Target, Transcription regulator PadR N-terminal domain-containing protein: MHHAEDRPHPHHGHGGGRRQRFFGHGELRLVVLDILTRNASHGYELIKEIENLTQGHYTPSPGVIYPTLDFLQEQAFIEISEEESGRKKIAITEAGQQWLEENQEHLVHIQARIKARGVGHQLRKNPQMKRALDNFKAVLDLKVNHEEISPAQLKQIIGVIDRAALEISQMD
Starting binder, a 74-residue minibinder: MSELSEEEIREMMEELRRIVEAIKKAGPEEAKRLIPIAYEMIEELHQGMRAKGLDQEELFDLFMEVWSLQKKLQ

This is the structural model for those sequences.
Amino acid sequence: MHHAEDRPHPHHGHGGGRRQRFFGHGELRLVVLDILTRNASHGYELIKEIENLTQGHYTPSPGVIYPTLDFLQEQAFIEISEEESGRKKIAITEAGQQWLEENQEHLVHIQARIKARGVGHQLRKNPQMKRALDNFKAVLDLKVNHEEISPAQLKQIIGVIDRAALEISQMD
Amino acid sequence: MSELSEEEIREMMEELRRIVEAIKKAGPEEAKRLIPIAYEMIEELHQGMRAKGLDQEELFDLFMEVWSLQKKLQ
């Protein structure tokens, strides 16, 4: 029981343990706008794009996406039109584009986090890789968090990590 | 049980379509009463259709319709 629990009540969609908090409110706003810069979207297409960005790990429900669309529309960052088919279409406005540009640094951090989460998942699917990563983490935790490590020792550990990363990056 | 059958999903989609049409024709007070019902049905259908891997394109079109109608009331 992950204690969960507690899904206290719908108000905090952070409720809890349903692993549902892939994005904070402000983060999903930027992600939605970024998707819309590539092309206007019908609602389902937007949901599928978010699912694709997260490699299938997150799909927003109607109840999650609705407050995001409300905010964006109220700020005039998106506009909604109707096609001949009767389907609603969402497009970014000039104001939305400007706001996205003003928040580009935050968007880059969000995108990096999405990518890192996907990479971590793939690495742990290989049993030998999972074992190696778990062992490394355990050793690092013991050294850094359970011993009185000096600043010089911490710098040495960081150097080891940096050298390993460089060596991996240079593999053919 | 809690999981909707495909038949129940089909029936709920038909009912949702009727409710959305009713919202379009309703005055403001009736629309305000019907909109929460539509959202609740949409959420339940989403969960059921996702659990069965069914295509949800129409469901989200109906969702966008309800949302658009609600914005016109405000």
């Amino acid at each position: 029981m992950h204690h969960a629990e507690d899904r206290p009540h719908p108000h905090h969609g952070h409720g809890g343990g349903r692993r549902q908090r892939f994005f904070g409110h402000g983060e999903l706003r930027l992600v939605v706008l970024d998707i819309l810069t590539r092309n206007a979207s019908h609602g389902y297409e937007l949901i599928k794009e978010i699912e694709n960005l997260t490699q299938g790990h997150y799909t927003p429900s109607p109840g999650v996406i609705y407050p995001t669309l409300d905010f964006l529309q109220e700020q005039a960052f998106i506009e909604i039109s109707e096609e001949e088919s009767g389907r609603k279409k969402i497009a970014i406005t000039e104001a939305g584009q400007q706001w996205l540009e003003e928040n580009q640094e935050h968007l880059v951090h969000i995108q990096a986090r999405i990518k890192a989460r996907g990479v971590g998942h793939q690495l742990r699917k290989n049993p030998q890789m999972k074992r190696a990563l778990d062992n490394f983490k355990a050793v690092l935790d013991l050294k850094v968090n359970h011993e009185e490590i000096s600043p010089a020792q911490l710098k040495q550990i960081i150097g080891v990590i940096d050298r390993a990363a460089l060596e991996i990056s240079q593999m053919d | 049980m809690s999981e909707l059958s495909e038949e129940e999903i089909r029936e709920m989609m038909e009912e949702l379509r009727r409710i959305v049409e009713a919202i379009k024709k309703a005055g403001p007070e009736e629309a305000k009463r019907l909109i929460p019902i539509a959202y609740e049905m949409i959420e339940e259908l989403h969960q059921g259709m996702r659990a069965k891997g069914l295509d949800q394109e129409e469901l989200f079109d109906l969702f966008m319709e309800v949302w658009s109608l609600q914005k016109k009331l405000q």

Every structure and binding effect described here was computed, not measured; the effects are plausible, but they remain predictions.

## Variant 1: F60→L / D61→Y / F63→V

This variant changed three neighbors on the binder's helix 3: F60→L, D61→Y and F63→V. It strongly underperformed the starting design in silico, so none of the edits was kept. In the starting design, F60 packed against target residues Y44, I47 and P62, while F63 covered P62, I65 and Y66. Between them, D61 formed a salt bridge with the target's R87. The model could not place the altered binder with confidence, so the new side chains have no reliable contacts to read. A likely factor is lost bulk and charge: leucine and valine are smaller than phenylalanine, and tyrosine cannot replace aspartate's negative charge. The three effects cannot be separated.

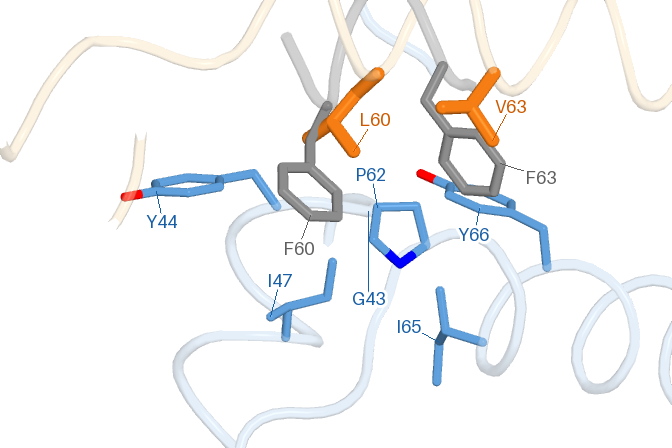
Close-up of F60→L and F63→V near target residues G43, Y44, I47, P62, I65 and Y66, with the old side chains in gray, the new ones in orange and the target's residues in blue. Here and below, any dashes link polar atoms that lie close in one sampled model; the discussion ignores those that don't recur across predictions.

## Variant 2: E43→K / E65→P

Here the edits were E43→K on helix 2 and E65→P on helix 3. Predicted affinity was much lower, and the starting design remained the running best. E43 had used its side chain to hydrogen-bond to the backbone of the target's G63, and E65 had paired with the target's K88 in a salt bridge. Once again the predicted placement was too uncertain to show what K43 or P65 would do. Proline generally fits poorly inside a helix, which may have contributed, but the variant does not tell us how much of the loss belongs to either edit.

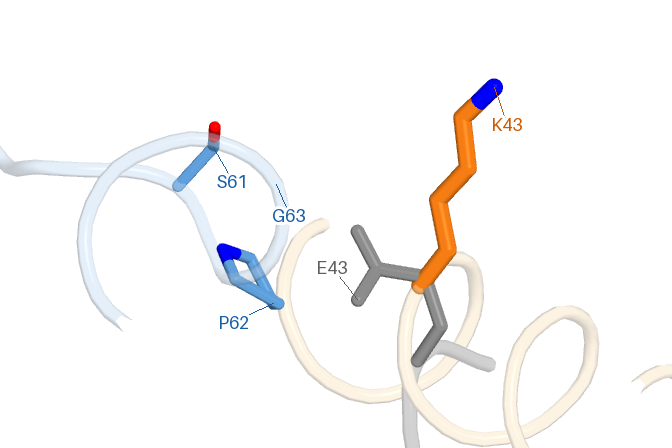
Close-up of E43→K beside target residues S61, P62 and G63.

## Variant 3: E43→M

This variant made one edit, E43→M, on helix 2. It was computed to be unfavorable, a plain loss rather than a severe one, and the glutamate stayed. M43 packed against P62 and G63 of the target, but the hydrogen bond from E43 to the backbone of G63 was gone. The likely reason is polarity: methionine's nonpolar side chain can add surface contact here, but it cannot stand in for that hydrogen bond.

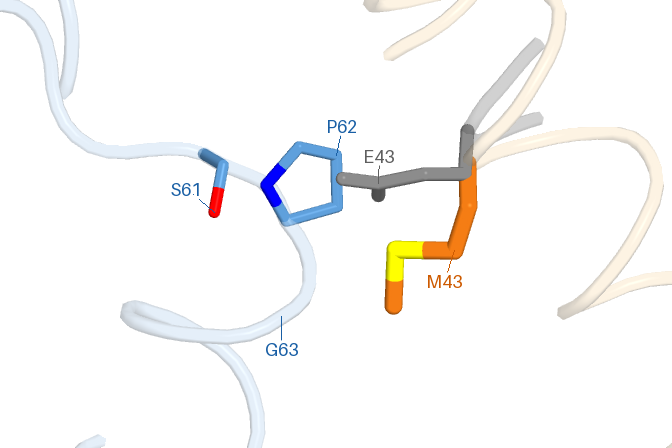
Close-up of E43→M beside target residues S61, P62 and G63.

## Variant 4: S68→F / Q70→Y

Two positions near the end of helix 3 changed together, S68→F and Q70→Y. The pair outperformed the starting design in silico, and both edits were carried forward in a new running best. S68 had rested on the target's K88; F68 kept that contact and added I80. At position 70, the glutamine's hydrogen bond to target residue Y66 disappeared, and the new tyrosine made only slight contact with D70. Nearby, W67 gained packing on I90 and K71 gained a hydrogen bond to Q73, while D61 lost its packing on R87 but kept the salt bridge. The larger nonpolar surface of F68 beside I80 is a reasonable explanation, though the variant does not isolate it from Q70→Y.

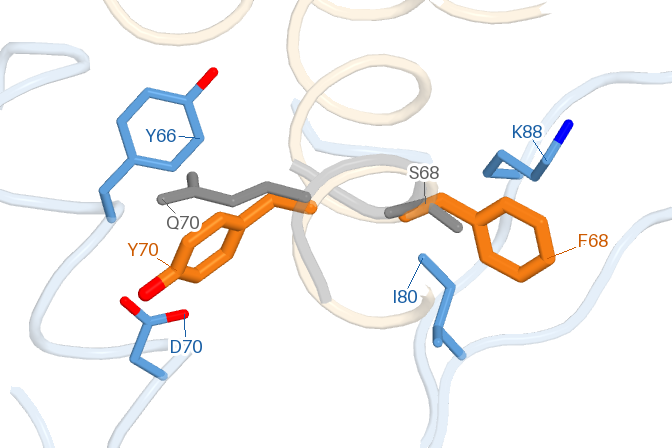
Close-up of S68→F and Q70→Y near target residues Y66, D70, I80 and K88.

## Variant 5: Y39→F

The single edit Y39→F, on helix 2, removed one hydroxyl group from the binder. Predicted affinity was lower, so Y39 was retained. Both the old tyrosine and the new phenylalanine packed on the target's Y66, and the only other listed change was the loss of W67's contact with I90. The lost hydroxyl may matter, since phenylalanine is less polar, but no hydrogen bond from Y39 was predicted. The contacts therefore leave the result only partly explained.

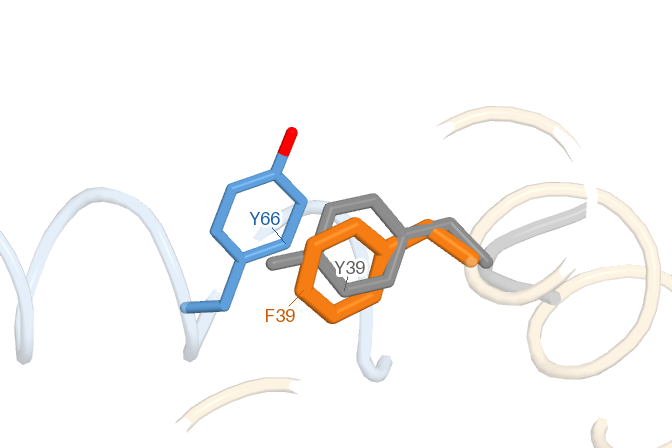
Close-up of Y39→F beside target residue Y66.

## Variant 6: D61→A / M64→Q

Both edits in this variant fell on helix 3: D61→A and M64→Q. Together they were computed to be strongly unfavorable, and the running best did not change. D61 had held its salt bridge with the target's R87, while M64 had packed against H42, G43 and I90. No trustworthy placement emerged for the edited binder, so its replacement contacts are unknown. The chemistry does suggest a cost: alanine has no charge to offer R87, and glutamine is more polar than the methionine it replaced. Which change mattered more remains open.

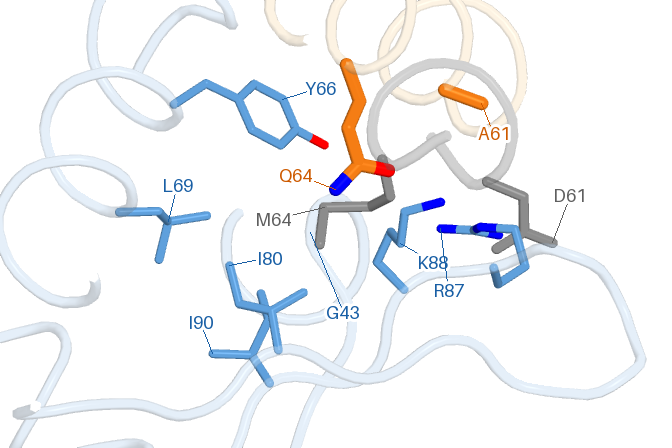
Close-up of M64→Q and D61→A near target residues G43, Y66, L69, I80, R87, K88 and I90.

## Variant 7: E43→Q / F68→L

This variant joined E43→Q on helix 2 with F68→L on helix 3. It underperformed the running best in silico, and neither edit was adopted. Q43 lost the hydrogen bond to the backbone of G63 and only grazed P62 and G63. L68, by contrast, still packed on the target's I80 and K88. Elsewhere, E57 and D61 gained packing on R87 and M64 reached I80, but the E65 salt bridge with K88 vanished, as did W67's contact with I90 and K71's hydrogen bond to Q73. The missing G63 hydrogen bond may be part of the cause, as it was also absent when methionine replaced E43 alone. The joint design cannot settle the matter.

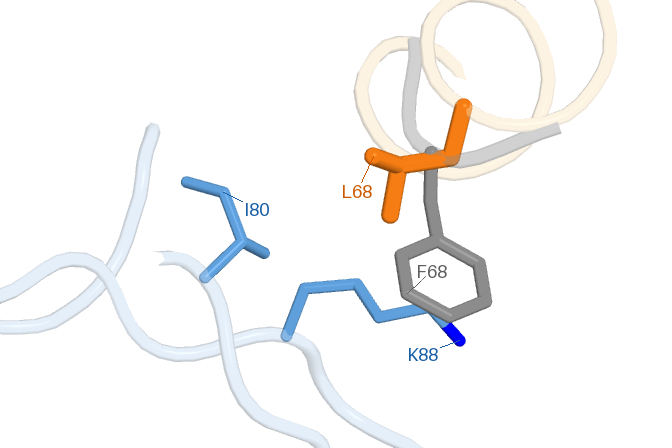
Close-up of F68→L beside target residues I80 and K88.

## Variant 8: V66→F

V66→F enlarged a helix 3 side chain that made no steady contact with the target. Predicted affinity was much lower, and V66 stayed. F66 did not contact the target steadily either, yet its surroundings shifted: M64 gained L69 and I80, and W67 gained D70. Against that, Y39 lost Y66, E65 lost its salt bridge with K88, and W67 lost I90. The extra size may have disturbed neighboring binder residues, an indirect effect that would fit these scattered changes.

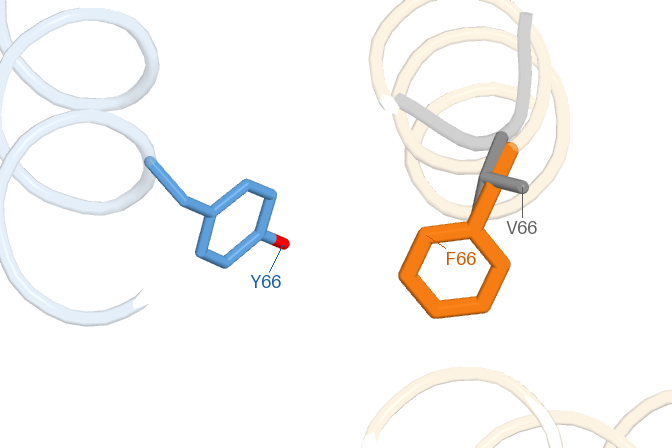
Close-up of V66→F near target residue Y66.

## Variant 9: H46→K / R50→H

On helix 2, this variant combined H46→K with R50→H. The result strongly underperformed in silico, leaving the running best as it was. H46 had packed on S61 and P62 of the target, while R50 made only light contact with T59. The model gave no dependable position for either replacement. Lysine lacks histidine's aromatic ring, so poorer packing near P62 is possible, but the contacts cannot confirm it or divide the loss between the two edits.

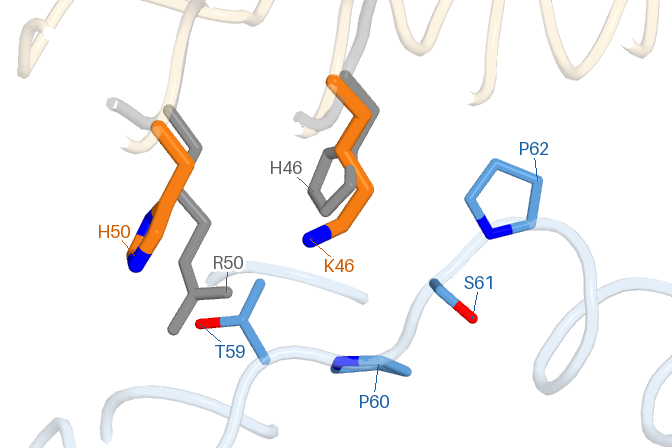
Close-up of H46→K and R50→H near target residues T59, P60, S61 and P62.

## Variant 10: Q56→E / E65→D / F68→V

Three edits were combined here: Q56→E in the loop before helix 3, then E65→D and F68→V on the helix itself. Predicted affinity was essentially unchanged, and the running best kept its original residues at all three positions. E56 still packed on the target's Y44, and D65 preserved the salt bridge with K88, as expected from an acid-for-acid exchange. V68 kept K88 but lost I80. D61 regained packing on R87, whereas W67 lost I90. The level overall result could reflect tolerance or small effects that cancel.

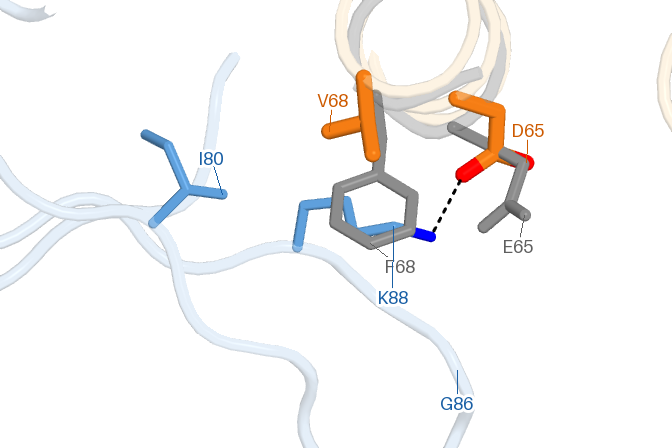
Close-up of F68→V and E65→D near target residues I80, G86 and K88.

## Variant 11: F60→W

F60→W exchanged one aromatic residue for a larger one on helix 3. It was computed to be favorable, and W60 entered the running best. F60 had packed on G43, Y44, I47 and P62 of the target. W60 kept the last three, gave up G43, and added S61 and I65. Because this edit was made alone, the predicted gain belongs to it. The likely reason is tryptophan's larger aromatic surface, which suits this mostly nonpolar patch.

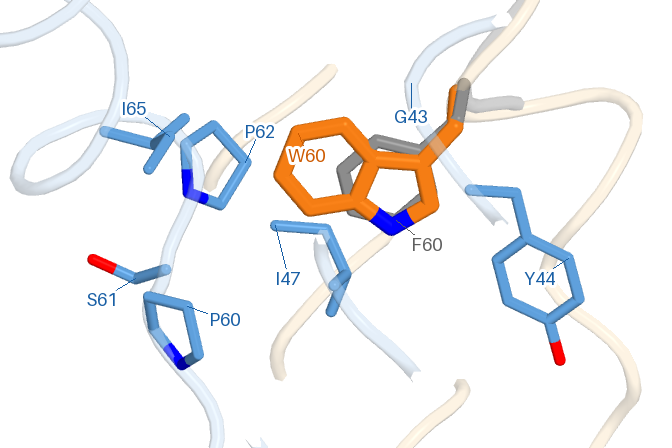
Close-up of F60→W among target residues G43, Y44, I47, P60, S61, P62 and I65.

## Variant 12: M12→R / E57→K / E65→D

This variant placed M12→R on helix 1 and both E57→K and E65→D on helix 3. In silico it performed about as well as the running best, which was left unchanged. Position 12 had no steady target contact before or after. D65 kept the salt bridge with K88. The striking change was at position 57, where a salt bridge with the target's R87 gave way to a like charge nearby. K57 still packed on Y44, although Q56 lost its own contact there. That retained packing may have softened the charge reversal, but compensation by the other edits cannot be excluded.

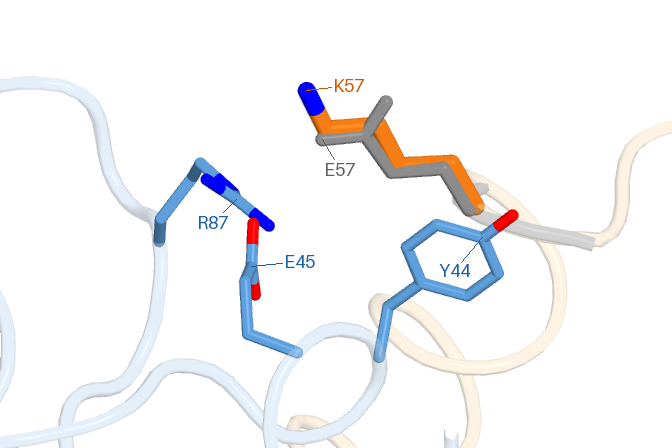
Close-up of E57→K near target residues Y44, E45 and R87.

## Variant 13: M1→S / I19→L / E57→K

E57→K returned with two different partners, M1→S at the start of the chain and I19→L on helix 1. The predicted affinity again barely moved, and no edit was carried forward. Neither position 1 nor position 19 touched the target steadily in either version. K57 lost the salt bridge with R87 but kept its packing on Y44, while Q56 lost contact with Y44. As before, the preserved Y44 contact may help explain why the charge change appeared tolerable.

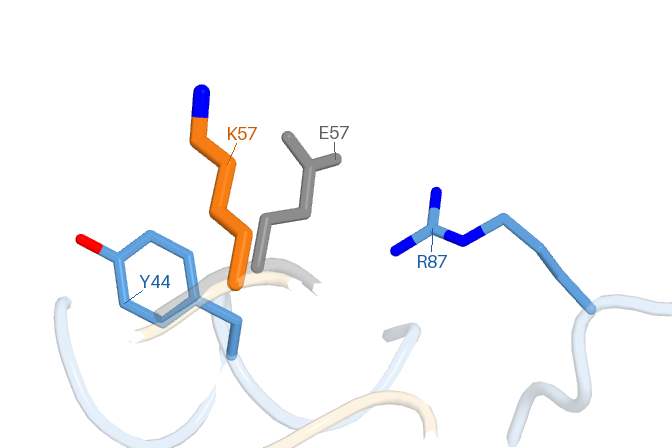
Close-up of E57→K beside target residues Y44 and R87.

## Variant 14: K32→R / E65→D / W67→F

The edits were K32→R on helix 2, and E65→D and W67→F on helix 3. As a group they outperformed the running best in silico, and all three were carried forward. K32 and its replacement made no steady target contact, and D65 kept the salt bridge with K88. F67 retained Y66, L69 and I80, gained D70, and lost Q73 and I90. Around it, M64 added L69 and I80, and F68 added E82, while F63 lost L69 and K71 lost its hydrogen bond to Q73. The smaller aromatic ring at 67 may have let its neighbors pack better, but the gain was shared by three edits and cannot be assigned to one.

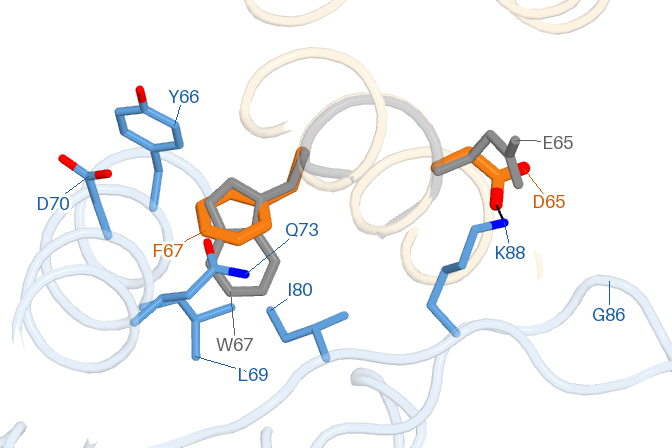
Close-up of W67→F and E65→D near target residues Y66, L69, D70, Q73, I80, G86 and K88.

## Variant 15: D61→A / D65→Q / K71→Y

This variant changed three charged positions on helix 3: D61→A, D65→Q and K71→Y. It was computed to be strongly unfavorable, and the charged residues stayed. A61 lost all steady contact with the target, including the salt bridge with R87. Q65 only brushed K88, where D65 had formed a salt bridge. Y71 made hydrogen bonds to D70 and packed on D70 and Q73, but it lost K71's salt bridges with D70 and E74. The loss of charge pairing across the interface is the likeliest common thread, though the share owed to each edit is unknown.

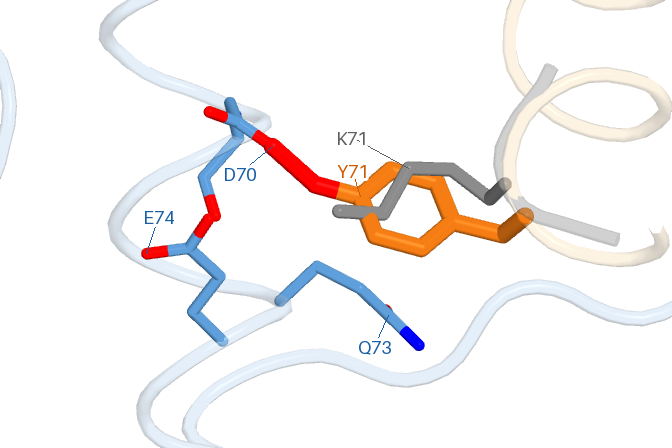
Close-up of K71→Y beside target residues D70, Q73 and E74.

## Variant 16: S5→T / Q56→E

S5→T, in the loop near the start of the chain, was paired with Q56→E, in the loop before helix 3. Predicted affinity stayed about level, so the running best was not replaced. Position 5 had no steady target contact with either residue. Q56 had packed on the target's Y44, while E56 made only slight contact. That weaker touch had little net predicted effect in this pairing.

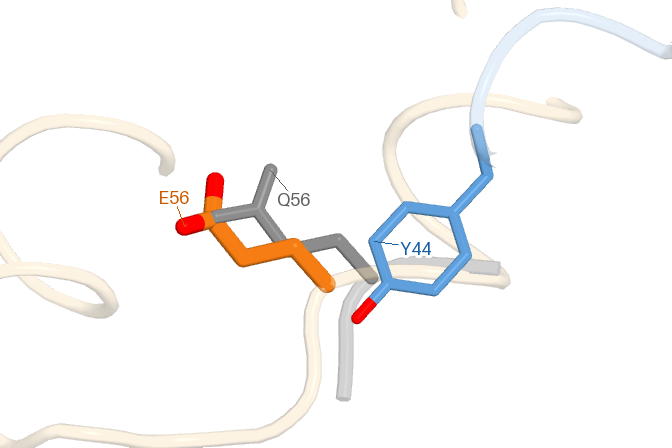
Close-up of Q56→E beside target residue Y44.

## The final design

The overall best was the running best set by variant 14. It carries S68→F, Q70→Y, F60→W, K32→R, E65→D and W67→F, and its predicted affinity is far higher than that of the starting design.

Final binder: MSELSEEEIREMMEELRRIVEAIKKAGPEEARRLIPIAYEMIEELHQGMRAKGLDQEELWDLFMDVFFLYKKLQ

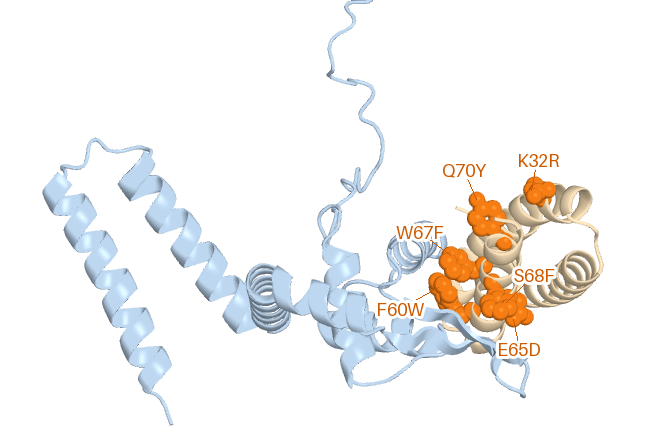
The whole final complex, with the target in pale blue, the binder in pale orange and the side chains that differ from the start shown as orange spheres.

## What this target wants from a binder

The predictions favor a helix 3 that joins broad nonpolar packing to well-placed charge. Position 60 has the clearest lesson: a large aromatic residue suits the patch around Y44, I47, P62 and I65, and tryptophan alone improved on phenylalanine. Positions 63, 64, 67 and 68 extend that nonpolar surface toward Y66, L69, I80 and I90. Phenylalanine at 67 and 68 belongs to the best design, but each arrived with other edits, and valine at 68 was tolerated in one combination.

Charge should complement the target. An acid at 61 faces R87, an acid at 65 faces K88, and a lysine at 71 faces D70 and E74. Either glutamate or aspartate appears workable at 65. Replacements that removed charge at these three positions appeared only in groups with large predicted losses, so their individual costs remain uncertain. The acid at 57 seems less critical, since lysine there was tolerated twice alongside other edits.

On helix 2, the predictions favor keeping E43, whose side chain hydrogen-bonds to the backbone of G63, and Y39, which packs on Y66. H46 and R50 are also sensible to keep, though they were tested only together.

What to avoid is a small residue in place of the aromatic at 60, loss of the E43 hydrogen bond, extra bulk at 66, and proline within helix 3. The evidence on leucine at 60 and proline at 65 comes from grouped edits, so those two cautions are more tentative.